# An antibody Fv against ribose 5-phosphate isomerase B

The target, ribose 5-phosphate isomerase B from Endomicrobiia: MKLAFGTDHAAAGVRNKVKEYFQSGGYEIEDFGFFGNGSCDYPDYAVKVAEAVISKKADRGILICGTGIGMSIAANKIKGIIAAVCWDEDTAKLAACHNGANVLCLGSRTATLSELCQRIKIFLGTPFEERHLQRIRKIEEIEKQQYRK

The starting Fv: VH: EVQLQESGPSLVKPSQTLSLTCSVTGDSITFLQLSWIRKFPGNKLEYMGYIDHKGSTAYHPSLKSRISITRDTSKNQYYLQLNSVTTEDTATYYCASGNGWVWGAGTTVTVSS VL: DIVLTQSPATLSVTPGDSVSLSCRASQSVSNKLHWYQQKSHESPRLLIKYATTLHSGIPSRFSGSGSGTDFTLSINSVETEDFGMYFCQQTKSKISTFGGGTKLEIK

Structure prediction before any mutation:
């Protein structure tokens, strides 16, 4: 499984350890940054991850910022992305099985390394439940109508 | 921390099936790509194949007709079967996670009459 | 199959020497080339991942360089604990391959 990975500066202390954890389990990771030491604009990285997922260069996207909220907002502007914020194991599970998310967004300021890794594992390991497909189709229709303009 | 431990026979007769078990602790195997790698006398390493996070397998072309890698997620174990062994299959067998980021201790298997 | 050729086959050095080990791929593997150490009676240990990245817990005297087809593992000031076998591995192909190894031994 190939993951697209992106963070802002708020995740600087944890991002490499999260990446290394999943690489050691056999996940191939394309890391889009941020790689610097200062601050950055999170939408730049959210877009790169979202585009990698849509183009099928990655199977899923993982975005980490301070809260995950900004990453989700930015990623959801890309057609075909369903980016979900999670803040615990239950919301990571529901993002996959109920909402069909192809991108998970997490906050580093309120989570330990272990919690971030566990939430990502749950997201990746939880299959979508087909009974929710009709709602996903409605989301797709909303998106389609907006892009006709 | 992921840990891997091989178990199985140290001696197998030619033409028999070699069966090895890898016990995994520290993480669920449903989140791991898991491989078998062997080292021959003379220090040559061969990547035999893997079972991925979904349970799908891939095998070295030279072994494809006689190798099987399976797993039991309830026991957190995965297995190697190698059919129709010859003395050329004498090696130290390792289980590993990823493509070799974490290795088991290894188990030496001799194929001899 | 992508063939990895390691040279030299054996390298005899005195502790304190600096050394370079070569791995050449038969076709480009991009940066998907990794280096392992194996001491007698031990399992292989990952040293360098993705050609140049030092694995966590590995001493900084180890370094890697190269891309494409030509790769080098360097050990700055060899220590007595460094003697053993060194292998390169490519993971560009679905089924990875290893080089034939370089034995680093005391002179």

The site runs from a helix bearing target Glu20, Tyr21, Gln23, Ser24 and Gly25, through a loop at Gly26 and Tyr27, to Glu28 on a strand. Another helix contributes Lys121.

Binder residues are marked VH or VL, and unmarked residues are the target's. Numbering is sequential along each chain and follows no antibody scheme. Every structure and binding effect described here is computed, not measured.

## VH His53Met and VH Trp101Phe

In CDR-H2, VH His53 hydrogen-bonds to the Gly25 backbone and rests against Tyr27. In CDR-H3, VH Trp101 covers Gln23 and Ser24. For the variant with methionine and phenylalanine in their places, predicted affinity improves over the start, and it becomes the working design.

The methionine lies along Gly26 and Tyr27, the phenylalanine stays on Gln23, and VH Gly98 gains a backbone hydrogen bond with Ser24. A flexible chain and a smaller ring may fit the helix end more closely, though neither edit can be credited alone.

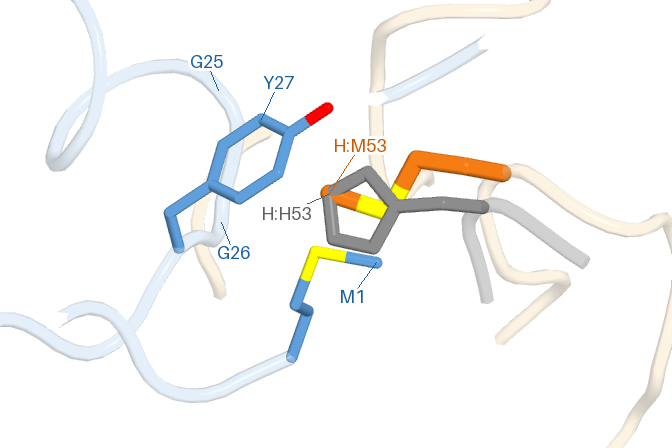
VH His53Met beside target Gly25, Gly26 and Tyr27, with the old side chain gray, the new one orange and target residues blue. Each close-up shows one of several predicted models, with close polar atoms joined by dashes; the text counts only contacts that most of the models share.

## VL Lys49Tyr

Tyrosine replaces framework residue VL Lys49, which forms a salt bridge with Glu20. Judged against the working design, the edit confers diminished predicted binding.

The tyrosine hydrogen-bonds to Glu20 and leans on both it and Gln23, but this apparently cannot repay the lost charge pairing.

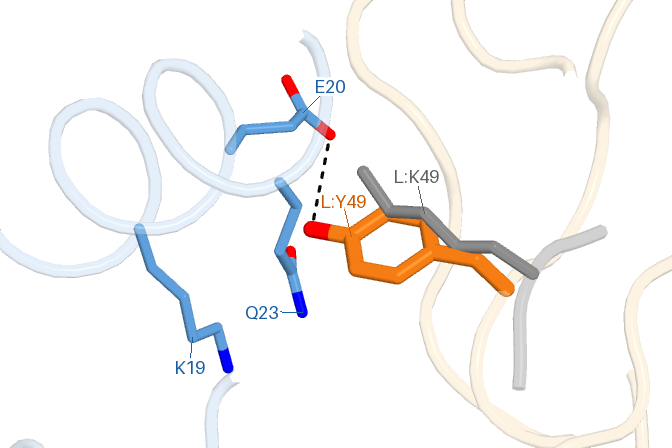
VL Lys49Tyr with target Lys19, Glu20 and Gln23.

## VH Asp27Phe and VH Phe31Ser

In CDR-H1, VH Asp27 hydrogen-bonds to Tyr21 and pairs with the charge of Lys121, while VH Phe31 lies against that lysine. Once they become phenylalanine and serine, the Fv is expected to grip far more loosely than the working design.

No reliable bound structure emerges. Removing both the charged and the nonpolar partner of Lys121 is a plausible cause.

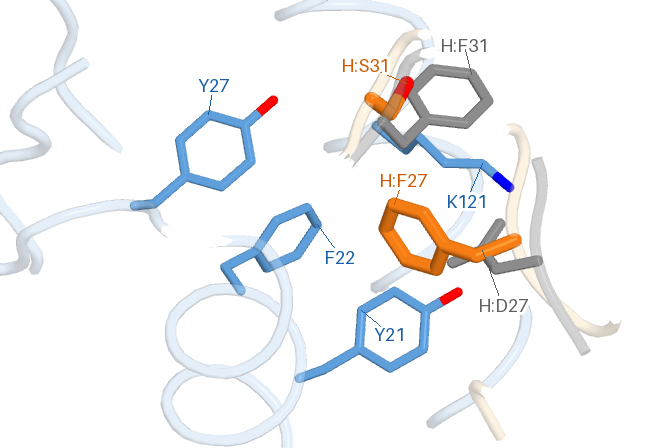
VH Asp27Phe and VH Phe31Ser with target Tyr21, Tyr27 and Lys121.

## VH Phe101Thr and VL His55Glu

VH Phe101 contacts Gln23, and VL His55 in CDR-L2 sits against Glu20 and hydrogen-bonds to it. With threonine and glutamate here, the prediction is that binding is sharply down.

The complex cannot be modelled with confidence. Threonine offers less packing surface, and the glutamate may repel Glu20.

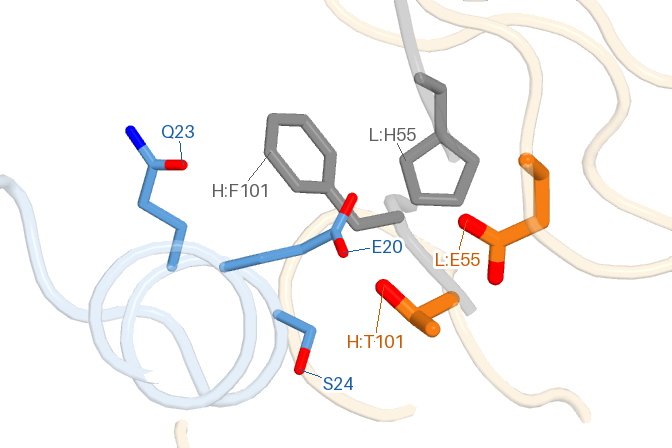
VH Phe101Thr and VL His55Glu with target Glu20, Gln23 and Ser24.

## VH Leu32Ile and VL Lys32Arg

VH Leu32 rests on Gly25. VL Lys32 in CDR-L1 bridges to Glu28, close to the like charge of Lys2. Calculations indicate that isoleucine and arginine together strongly disfavor complex formation.

Arginine keeps the salt bridge, but isoleucine only grazes Gly25. Branching nearer the backbone may spoil the fit, although the arginine could share the blame.

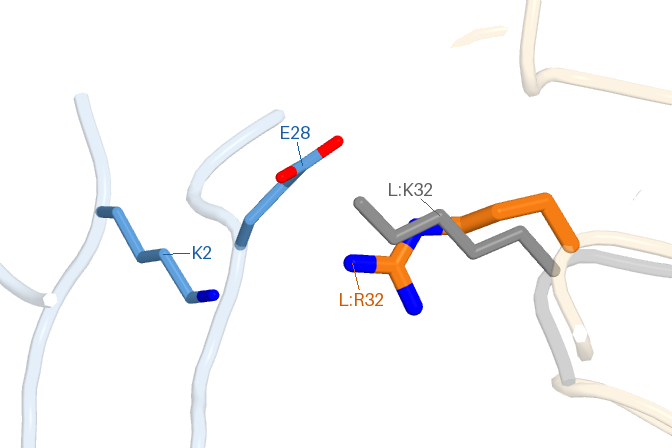
VL Lys32Arg with target Lys2 and Glu28.

## VH Asp27Glu and VL Ser56Ala

These edits lengthen the acid that engages Tyr21 and Lys121, and trim a CDR-L2 serine whose backbone hydrogen-bonds to Glu20. For this variant, computed affinity declines.

The glutamate retains the aspartate's partners, the alanine has no lasting contact, and the bond from VH Gly98 to Ser24 disappears. Which change matters is unresolved.

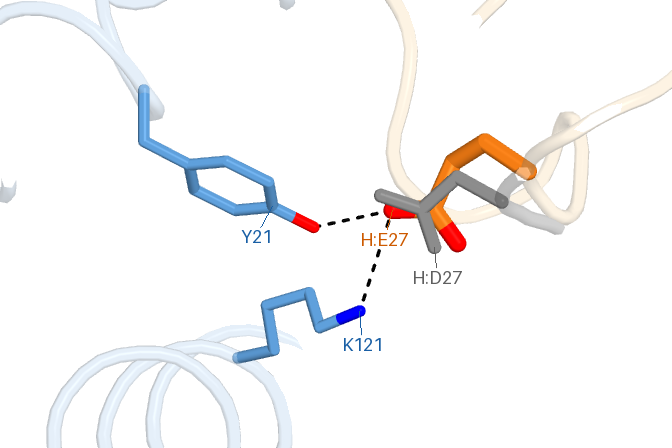
VH Asp27Glu with target Tyr21 and Lys121.

## VH Phe31Thr and VL Tyr50Gln

Polar side chains replace the rings of VH Phe31, which lies against Lys121, and VL Tyr50, which brushes Gln23. Compared with the working design, the pair gives much weaker predicted binding.

The variant has no dependable placement on the target. Lost aromatic packing may be responsible.

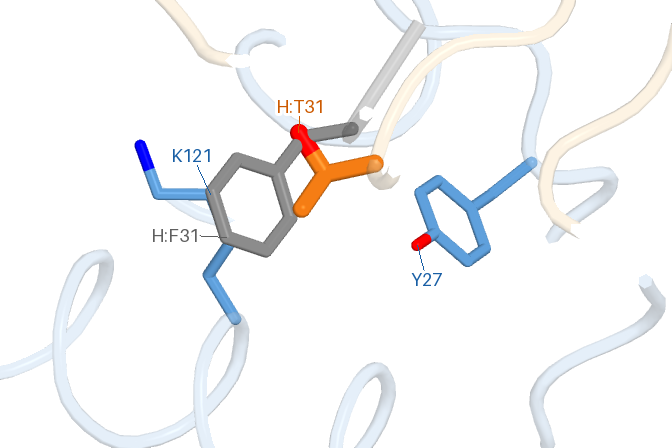
VH Phe31Thr with target Tyr27 and Lys121.

## VH Gly98Thr and VH Val102Ile

Both edits add bulk to CDR-H3, where VH Gly98 shares a backbone hydrogen bond with Ser24 and VH Val102 just reaches the same serine. With them made, the modelled grip is far looser.

The new contacts are uncertain. A side chain at VH 98 may crowd the helix end, which glycine can approach closely.

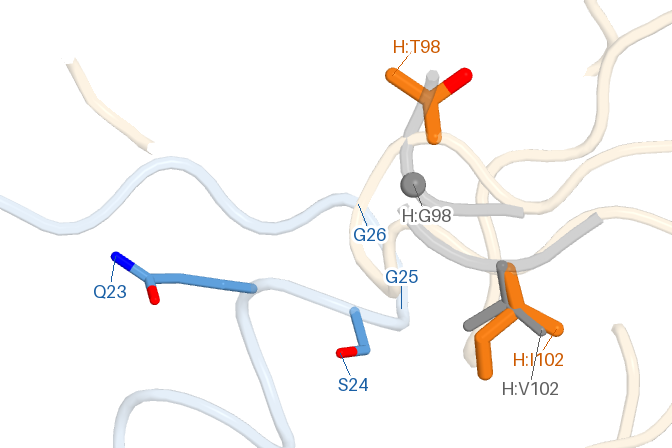
VH Gly98Thr and VH Val102Ile, laid onto the earlier design's pose, with target Gln23 through Gly26.

## VH Gln33Glu and VL Lys49His

VH Gln33 in CDR-H1 bonds backbone to backbone with Gly25, and VL Lys49 pairs with Glu20. The computed call for glutamate and histidine is that binding is down.

The backbone bond survives, while histidine offers Glu20 only a hydrogen bond. As with tyrosine at VL 49, losing the salt bridge probably costs something, but the added acid may contribute.

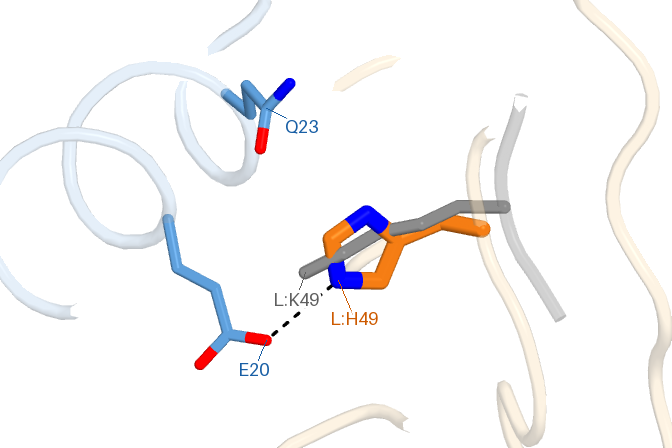
VL Lys49His with target Glu20 and Gln23.

## VH Gln33Lys

The same glutamine, bonded through its backbone to Gly25, now becomes lysine. By calculation, the edit favors complex formation, and it joins the working design.

The backbone bond persists and no new contact explains the gain. A longer-range electrostatic effect is possible.

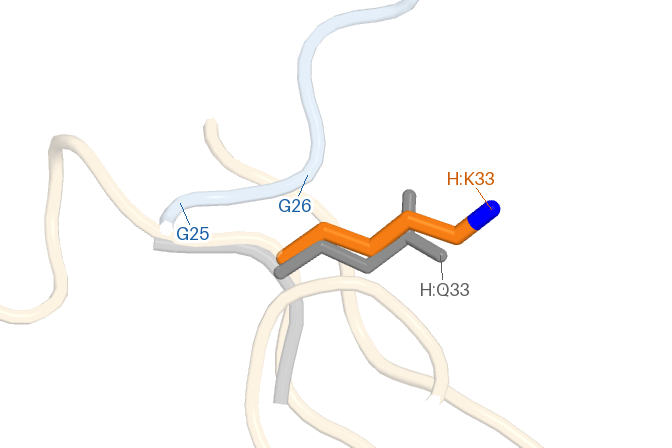
VH Gln33Lys with target Gly25 and Gly26.

## VH Asp27Glu and VL Thr91Ile

The acid facing Tyr21 and Lys121 is lengthened again, this time alongside an edit to a CDR-L3 threonine with no stable target contact. Predicted affinity improves, and both edits are carried forward.

The glutamate keeps its partners, and the isoleucine likewise makes no stable contact. VL Tyr50 settles against Gln23, while VH Ser97 and VH Gly98 lose their bonds to Ser24, and VL His55 its packing on Glu20. The contrast with the earlier VH Asp27Glu variant suggests that the companion edit matters, here perhaps through packing within the Fv.

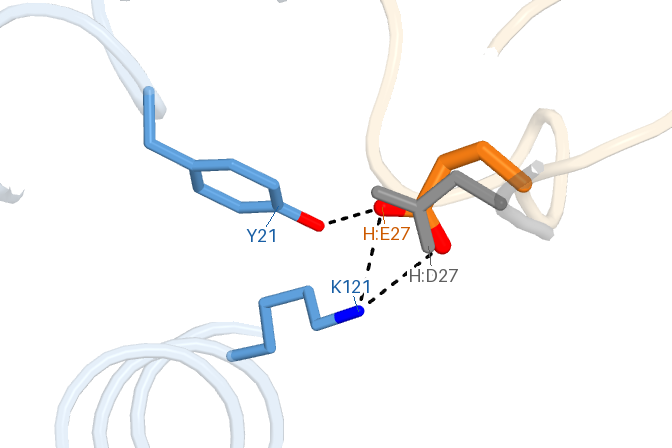
VH Asp27Glu beside target Tyr21 and Lys121.

## VH Glu27Tyr and VH Lys54Ile

VH Glu27 holds Tyr21 and Lys121, whereas VH Lys54 in CDR-H2 scarcely meets Met1. Against the new working design, tyrosine and isoleucine confer greatly diminished predicted binding.

No trustworthy arrangement is found. As with phenylalanine at VH 27, the ring cannot form a salt bridge, a likely part of the loss.

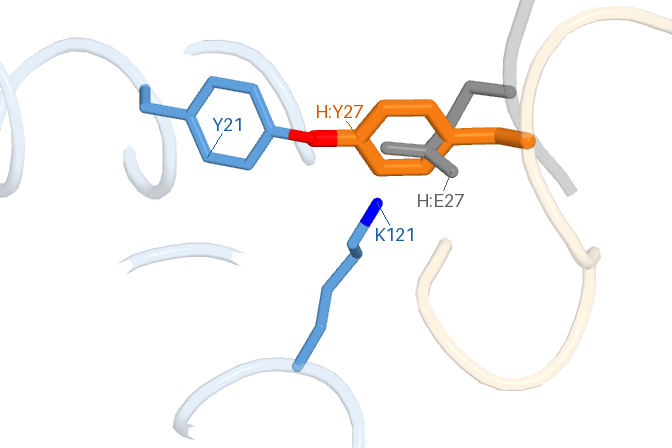
VH Glu27Tyr with target Tyr21 and Lys121.

## VH Lys33Asn and VH Met53Tyr

VH Lys33 makes the backbone bond to Gly25, and VH Met53 lines Gly26 and Tyr27. Once asparagine and tyrosine are installed, the Fv is predicted to hold far more loosely.

The binder shifts, and the tyrosine meets Met1 and Leu124 instead. Asparagine keeps the Gly25 bond and both touches and hydrogen-bonds to Gly26. VH Phe31 and VH Ser97 gain hydrogen bonds to Tyr27 and Ser24, but VL Tyr50 leaves Gln23 and VL Lys32 nears Lys2. The added bonds seem not to offset the displaced packing and charge repulsion.

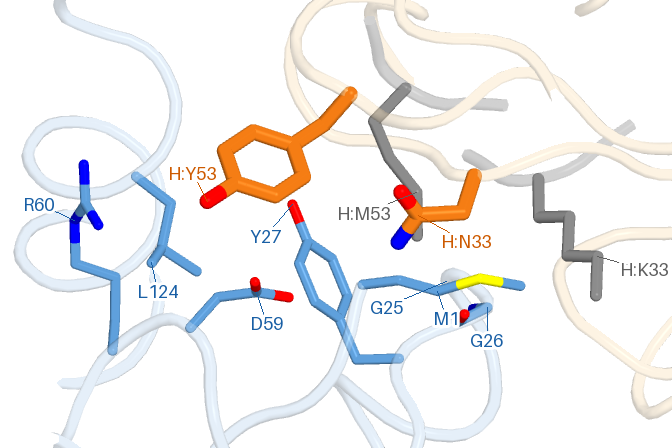
VH Met53Tyr and VH Lys33Asn with target Met1, Gly25, Gly26, Tyr27 and Leu124.

## VH Phe31Trp and VH Gly98Asp

VH Phe31 rests on Lys121, and VH Gly98 skims Gln23 through Gly26. For tryptophan and aspartate, the forecast is a steep fall in binding.

The bound geometry is unresolved. Either larger residue could crowd the interface, and burying an acid would add a further cost.

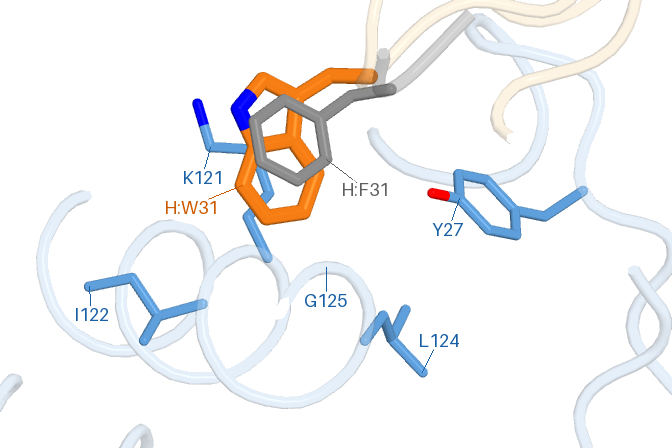
VH Phe31Trp, laid onto the earlier design's pose, with target Tyr27, Lys121, Leu124 and Gly125.

## VL His55Gln

Glutamine replaces a histidine that hydrogen-bonds to Glu20. Calculations indicate that the edit is roughly neutral toward complex formation, and the working design keeps histidine.

The glutamine makes no persistent contact, and VL Ser56 also loses its bond to Glu20. These hydrogen bonds therefore appear to add little.

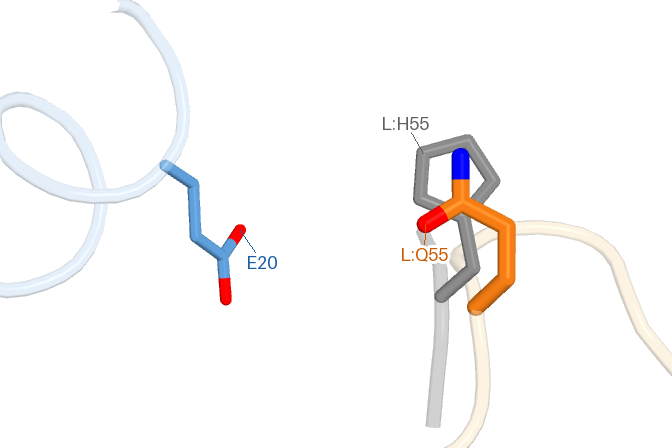
VL His55Gln with target Glu20.

## The final design and what the target asks of it

The best design carries VH Asp27Glu, VH Gln33Lys, VH His53Met, VH Trp101Phe and VL Thr91Ile. It is predicted to bind far better than the start, through a confidently modelled interface.

Its sequence: VH: EVQLQESGPSLVKPSQTLSLTCSVTGESITFLKLSWIRKFPGNKLEYMGYIDMKGSTAYHPSLKSRISITRDTSKNQYYLQLNSVTTEDTATYYCASGNGFVWGAGTTVTVSS VL: DIVLTQSPATLSVTPGDSVSLSCRASQSVSNKLHWYQQKSHESPRLLIKYATTLHSGIPSRFSGSGSGTDFTLSINSVETEDFGMYFCQQIKSKISTFGGGTKLEIK

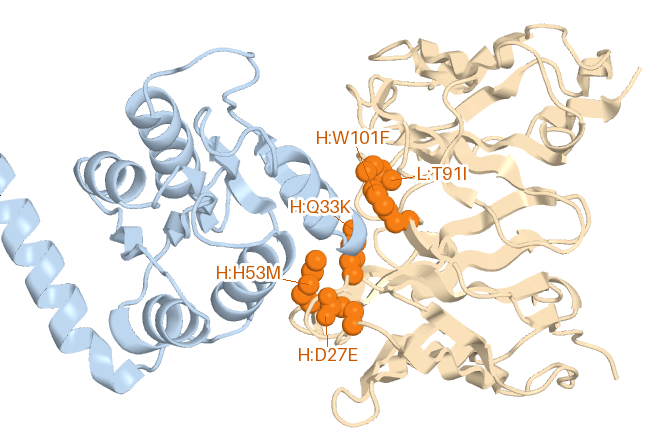
The final complex, with the target pale blue, the binder pale orange and side chains that differ from the start as orange spheres.

The predictions favor complementary charges around a closely fitted helix end: an acid at VH 27 for Lys121 and Tyr21, lysine at VL 49 for Glu20, and lysine at VL 32 for Glu28. At Glu20, the salt bridge seems more valuable than neutral hydrogen bonds.

For packing, they favor phenylalanine at VH 31 against Lys121, leucine at VH 32 against Gly25, methionine at VH 53 along Gly26 and Tyr27, and VH Phe101 and VL Tyr50 at Gln23. VH 33 meets Gly25 through its backbone and does best as lysine among the residues tried.

They argue against uncharged replacements at VH 27 or VL 49, an acid facing Glu20, small polar substitutes for the packing rings, bulkier rings at VH 31 or VH 53, and enlarging VH Gly98. Most of these cautions rest on paired edits, so the share of each position remains an inference.